Side-chain replacements in a nanobody against a deazaflavin-dependent nitroreductase

How can one small protein complement a surface that mixes positive charges, aromatic rings and exposed backbone? This site on the deazaflavin-dependent nitroreductase from Chloroflexota presents all three. Polar groups need partners to make up for the water they lose on burial, while nonpolar groups need neighbors of matching shape.

Target sequence: MTRSNSQPFTRWHVVLLKFLRKLITTTNIGLLRISRGRLGNSFLGVPVLLLTTTGRKSGQPRTQPLYFLESDSQLILVASNAGTAQDPSWLLNLCAQPIVTVNVRGQTRQMKGHVASPEEKAVLWPQLTQLFPQWQMMEDRSGRAFKVVVLESLN

Starting nanobody sequence: QVQLQESGGGLVQAGGSLRLSCAASGSISDFDFVGWYRQAPGKQRELVAHSFSDGDTRYADSVKGRFTISRDNAKNTVYLQMNSLKPEDTAVYYCNAEIMVRDPLFISYWGQGTQVTVSS

All structures and binding effects described here are computed, and none is measured. Numbering runs sequentially along each chain, without an antibody numbering scheme. Each variant is built from and compared with the reference, the best design so far, which is initially the starting nanobody.

1. Following S27H/R58Y, predicted affinity for the target decreases sharply. In the reference, binder Ser27 in CDR1 only grazes target Arg11, while Arg58 in CDR2 lies against target Ser142 and Gly143. The variant cannot be placed reliably on the target. Either ring might be hard to accommodate, but their effects cannot be separated, and neither is kept.

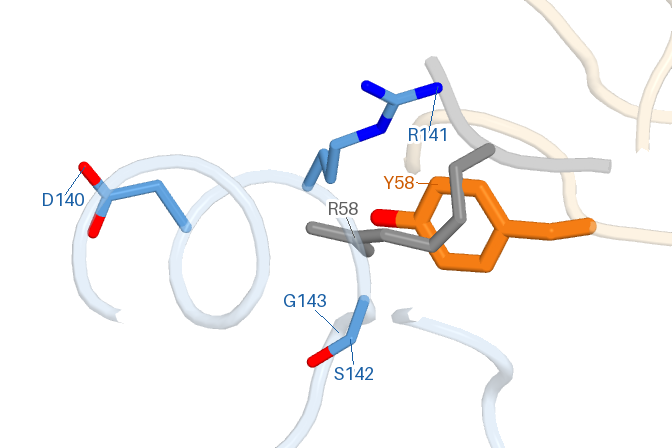
R58Y near target Arg141, Ser142 and Gly143, with the old side chain gray, the new one orange and target residues blue. Dashes in these pictures mark polar contacts in a single prediction; the text follows the consensus of the predictions, so the two can differ.

2. Carrying I99L, the binder is predicted to bind worse than the reference. Ile99 in CDR3 rests on target Val14, Leu17 and Lys18, whereas leucine yields no dependable model of the complex. The two are isomers, so the position of the branch probably matters against this helix. Isoleucine stays.

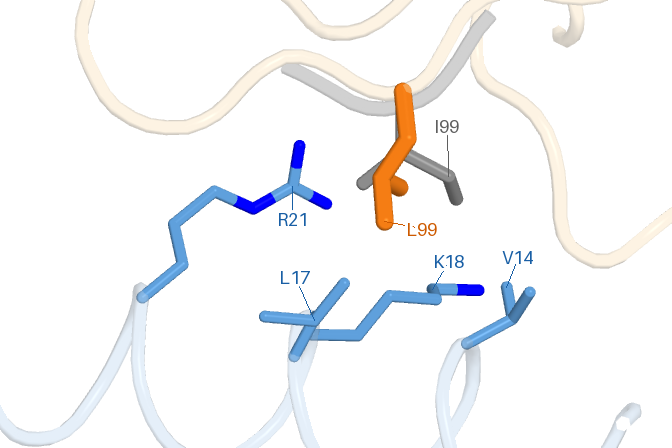
I99L beside target Val14, Leu17, Lys18 and Arg21.

3. Relative to the reference, F33Y/R102L seems to strongly favor complex formation in the model. In CDR1, binder Tyr33 lies against target Arg141 as phenylalanine did. In CDR3, Leu102 gives up arginine's hydrogen bond to target Asn28 and its contact with Pro65, but keeps Phe43 and Tyr67. Binder Leu105 also gains contact with Tyr67. Removing a charge from nonpolar surroundings plausibly helps, though the tyrosine may contribute too. This variant becomes the reference.

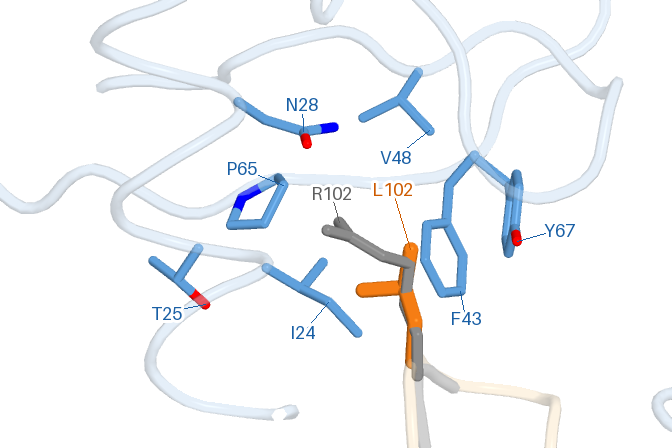
R102L among target Asn28, Phe43, Val48, Pro65 and Tyr67.

4. With L102F, predicted affinity improves over the reference. Binder Phe102 keeps leucine's contacts with target Phe43 and Tyr67 and also reaches Val48 and Pro65. The larger ring appears to cover this hydrophobic patch more fully, and it is carried forward.

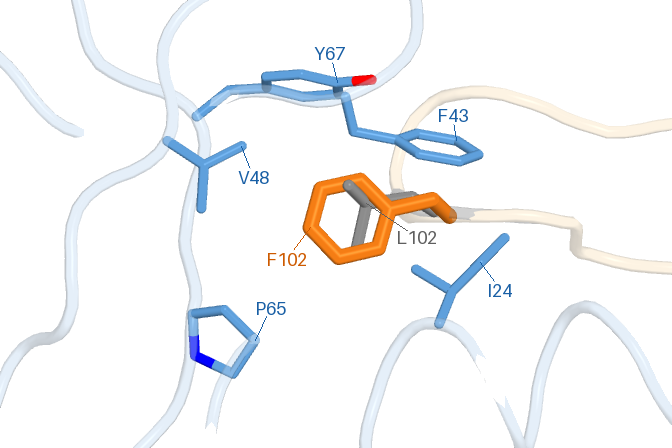
L102F with target Phe43, Val48, Pro65 and Tyr67.

5. Y33Q in the binder produces much looser predicted binding than the reference. Tyr33 lies against target Arg141, and with glutamine the position of the binder becomes uncertain. Phenylalanine and tyrosine both offer a flat aromatic face suited to arginine, which a flexible amide probably cannot replace. Tyrosine is retained.

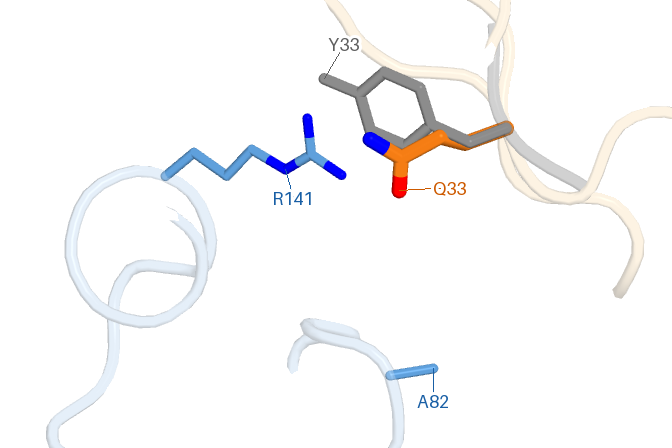
Y33Q near target Ala82 and Arg141, with the variant laid onto the earlier design's pose.

6. The sequence containing V101L is expected to bind about as tightly as the reference. Valine at this CDR3 position touches target Phe43, while leucine touches Leu17 instead. One hydrophobic contact seems to be traded for another of similar worth, and the reference is unchanged.

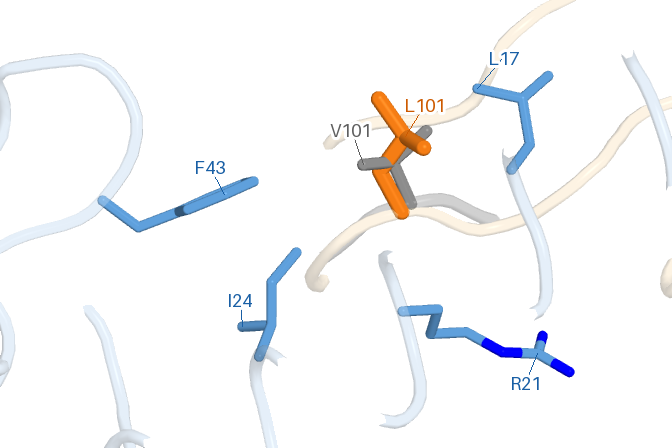
V101L near target Leu17, Ile24 and Phe43.

7. Computed affinity decreases following M100Y. Binder Met100 in CDR3 hydrogen-bonds through its backbone to target Arg21. Tyrosine preserves that bond, adds hydrogen bonds to Arg141 and the Ala82 backbone, and leans on Ala82 and Met138. These richer contacts do not explain the loss, although fitting a rigid ring or burying its hydroxyl may carry a cost. Methionine stays.

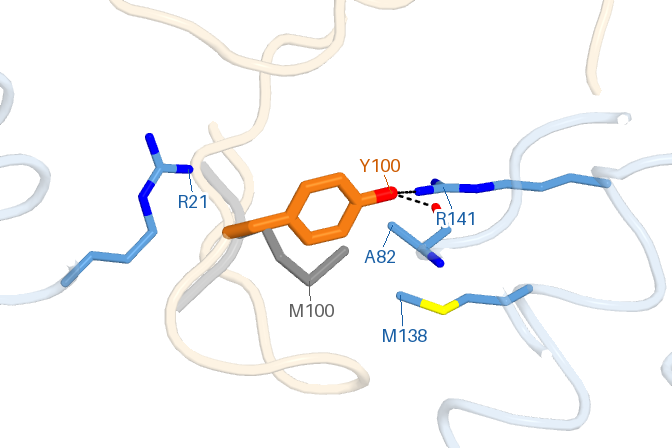
M100Y among target Arg21, Ala82, Met138 and Arg141.

8. Carrying Y33F/F52T/D56S/R58K, the binder is predicted to bind far worse than the reference. Its residue 33 moves from target Arg141 to Ala82 and Gly83. In CDR2, Thr52 only brushes Gly83, where phenylalanine covered Gly83 and Thr84, and Ser56 loses aspartate's hydrogen bond to the Ala85 backbone. Lys58 touches Arg141 but lacks arginine's bond to that residue's backbone and its contacts with Ser142 and Gly143. The shorter CDR2 side chains may loosen the hold on the target's loops, but no single replacement can be blamed. All are discarded.

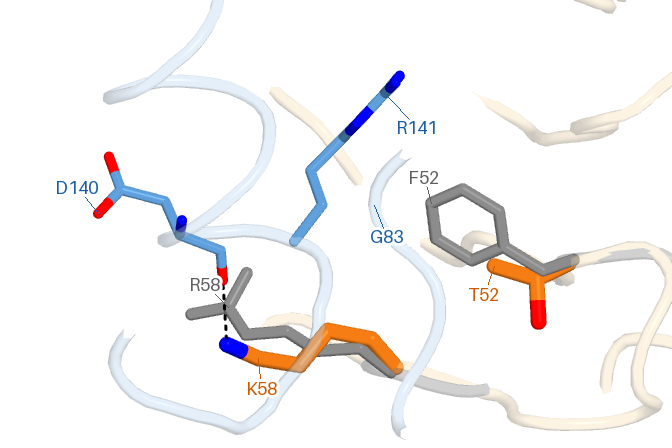
R58K and F52T near target Gly83, Asp140 and Arg141, with the old binder laid onto the new pose.

9. In the prediction, Y109N seems to strongly disfavor complex formation relative to the reference. Binder Tyr109 in CDR3 only skims target Gln7, His13 and Leu17. Asparagine settles against Pro8 and Phe9, while binder Gln1 and Ile107 gain contacts with target Thr10 and Phe9, respectively. This rearrangement does not readily account for so large a loss. Tyrosine is kept.

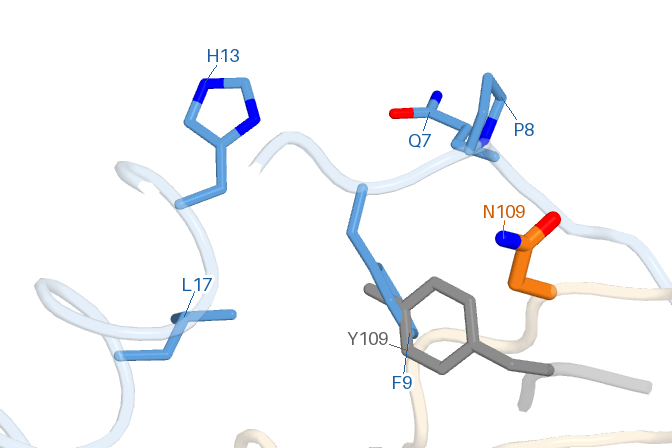
Y109N with target Gln7, Pro8, Phe9, His13 and Leu17.

10. With D30W/D56E/V101L/F102L, modelled affinity improves over the reference. In CDR1, binder Trp30 lies against target Arg11, giving up aspartate's salt bridge there and its contact with Val14, but keeping the backbone hydrogen bond to Lys18. Glu56 retains the bond to the Ala85 backbone and adds packing against Thr84 and Ala85. Leu101 again switches from Phe43 to Leu17, and Leu102 now reaches the same residues as phenylalanine. Earlier, V101L alone was neutral and leucine trailed phenylalanine at 102, so positions 30 and 56 are plausible sources of the gain, though neither is isolated. The whole set enters the reference.

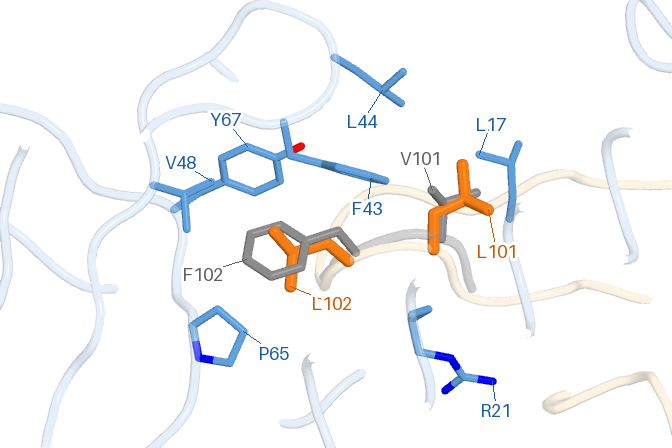
F102L and V101L near target Leu17, Phe43, Val48, Pro65 and Tyr67.

11. Compared with the reference, R58K/F106L produces much looser computed binding. Binder residue 58 shifts its hydrogen bond from the backbone of target Arg141 to that of Ser142. In CDR3, Phe106 spans target Gln134, Met137 and Met138, whereas leucine reaches only Met138. Binder Glu56 also loses Thr84, although Tyr109 gains a hydrogen bond to His13. Reduced coverage of the methionines is a reasonable explanation, but lysine may share responsibility. Neither replacement is adopted.

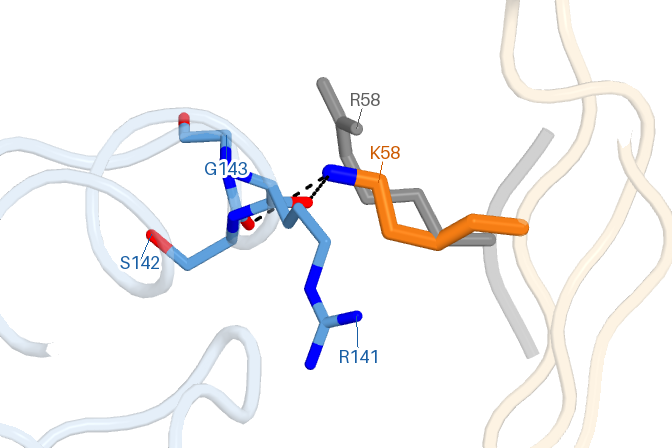
R58K beside target Arg141, Ser142 and Gly143.

12. The sequence containing W30D/M100F/L101I/L102R is expected to bind more loosely than the reference. Binder Asp30 touches target Val14 instead of Arg11, Phe100 loses methionine's contact with Met138, and Ile101 leaves Leu17 and barely meets Arg21. Arg102 regains the hydrogen bond to Asn28 but loses Phe43 and Val48. Framework Tyr37 also loses its bond to target Arg141. The result fits a preference for nonpolar packing at 102 without proving it, and the reference stands.

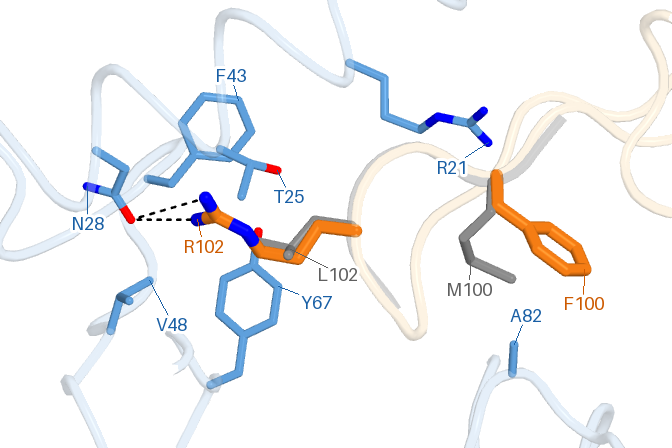
L102R and M100F with target Arg21, Asn28, Phe43, Val48, Tyr67 and Ala82.

13. Predicted affinity decreases steeply following E98F. Binder Glu98 in CDR3 forms a salt bridge with target Arg141, and phenylalanine leaves no trustworthy binding arrangement. With several binder side chains enclosing this arginine, a nearby negative charge is probably needed to offset its burial. Glutamate is retained.

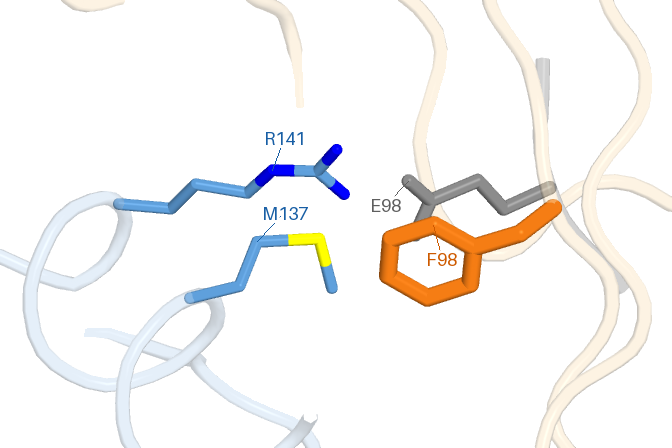
E98F near target Met137 and Arg141.

14. Carrying H50S/I107L, the binder is predicted to bind worse than the reference. His50 in CDR2 rests against target Arg141, while serine finds no lasting contact. In CDR3, residue 107 moves from target Phe9 to Leu17. The binder shifts, so that its Asp54 gains Thr84, but Trp30 loses packing on Arg11, Glu56 loses Thr84, and Tyr37 loses its bond to Arg141. A gap beside Arg141 could be responsible, as could the altered branching at 107. Both replacements are dropped.

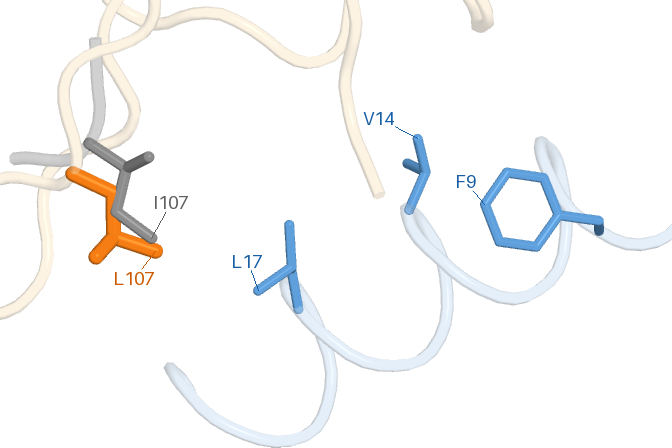
I107L near target Phe9, Val14 and Leu17.

15. Relative to the reference, L105W/S108T seems to disfavor complex formation in the model. Both sit in CDR3. Binder Trp105 keeps leucine's contact with target Phe132 but exchanges Tyr67 for Leu44, and Thr108 touches Asn5, where serine had no regular partner. The binder's first residues gain contacts with target Pro8 and Phe9, while Tyr37 loses its bond to Arg141. The bulky indole may unsettle the loop, though it is not tested alone. The reference remains.

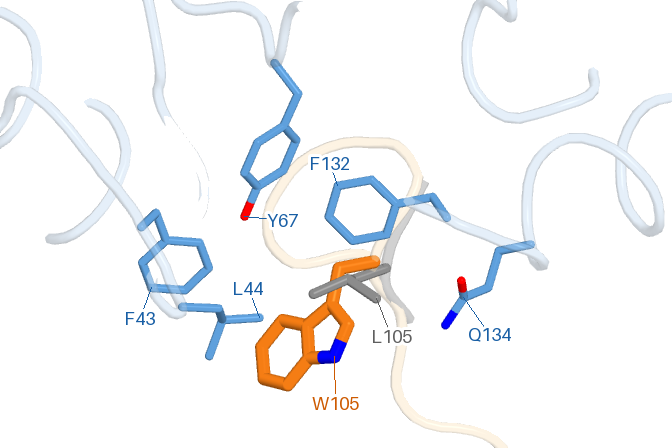
L105W among target Phe43, Leu44, Tyr67 and Phe132.

16. With E56I/R58Q/D103N/P104Y, predicted affinity is greatly diminished versus the reference. Binder Glu56 and Arg58 normally hydrogen-bond to the target backbone at Ala85 and Arg141. In CDR3, Asp103 bonds to Ser80 and the backbone of Asn81 and Ala82, while Pro104 nestles among Tyr67, Phe132, Gln134, Trp135 and Met138. The variant has no reliable placement, so its own contacts are unknown. Weakened polar anchoring and crowding at 104 are both plausible, and nothing is carried forward.

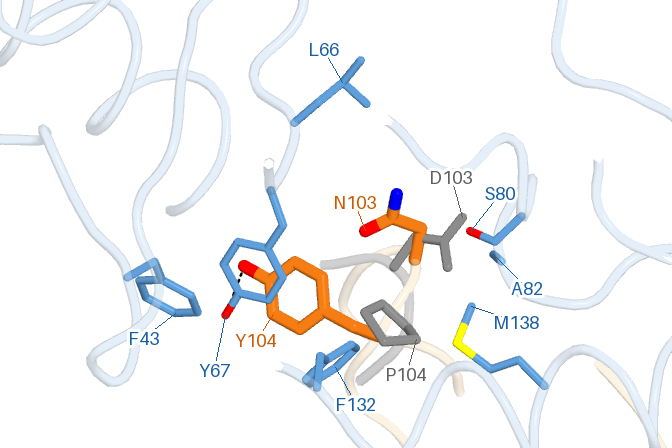
P104Y and D103N near target Tyr67, Ser80, Ala82, Phe132 and Met138.

17. F106H produces much looser modelled binding than the reference. Binder His106 still meets target Gln134 and Met138 but loses Met137, and a new contact between binder Val2 and target Thr10 does not compensate. The smaller, more polar ring probably suits these methionines poorly, consistent with the loss when leucine was tried here in combination. Phenylalanine stays.

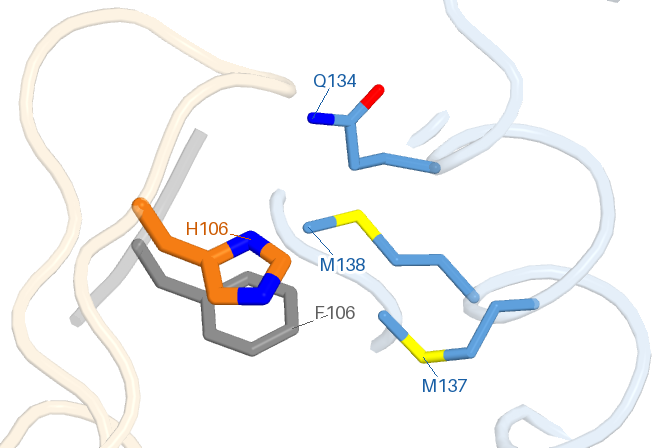
F106H against target Gln134, Met137 and Met138.

18. The sequence containing D32P/P104G is expected to bind far more loosely than the reference. In CDR1, proline removes the salt bridges from binder Asp32 to target Lys18 and Arg21 and makes no stable contact. Gly104 only grazes Tyr67, Ser80 and Ala82, vacating the largely aromatic pocket that proline filled, and the binder adopts a different pose. Lost charge pairing, lost packing and altered backbone flexibility could all contribute. Neither replacement is kept.

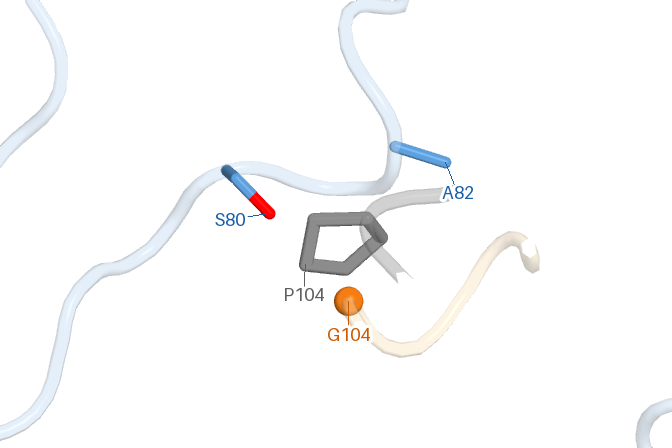
P104G near target Ser80 and Ala82, with the old binder laid onto the new pose.

The best design overall is variant 10, which differs from the start by D30W/F33Y/D56E/V101L/R102L. It is predicted to bind far better than the starting nanobody, and its interface is modelled with confidence.

Final nanobody sequence: QVQLQESGGGLVQAGGSLRLSCAASGSISWFDYVGWYRQAPGKQRELVAHSFSDGETRYADSVKGRFTISRDNAKNTVYLQMNSLKPEDTAVYYCNAEIMLLDPLFISYWGQGTQVTVSS

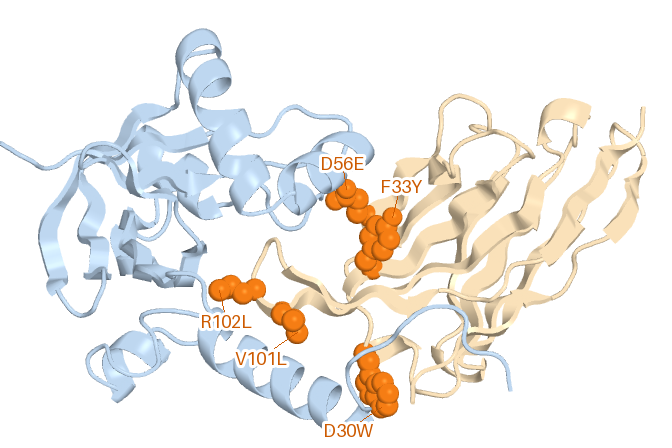
The final complex, with the target pale blue, the binder pale orange and side chains that differ from the start as orange spheres.

The predictions favor a binder that surrounds target Arg141 with an acid at 98 and an aromatic ring at 33, supported by Tyr37, Leu47, His50 and Arg58. They also favor nonpolar CDR3 side chains of particular shapes: isoleucine at 99 against target Val14 and Lys18, flexible methionine at 100, leucine or phenylalanine at 102 on the Phe43 and Tyr67 patch, and phenylalanine at 106 over Met137 and Met138. Position 101 accepts valine or leucine.

Evidence from combined replacements is less direct. It supports binder Pro104 and Leu105 in the aromatic pocket, Asp32 opposite target Lys18 and Arg21, Trp30 against Arg11, and Phe52, Glu56 and Asp103 along the target loop from Ser80 to Ala85.

The predictions argue against removing the charge at 98, replacing the rings at 33, 106 or 109 with smaller polar groups, changing the branching at 99, and placing tyrosine at 100. Arginine at 102 also appears unfavorable, although it is never changed alone. On this target, additional contacts do not by themselves mean tighter predicted binding.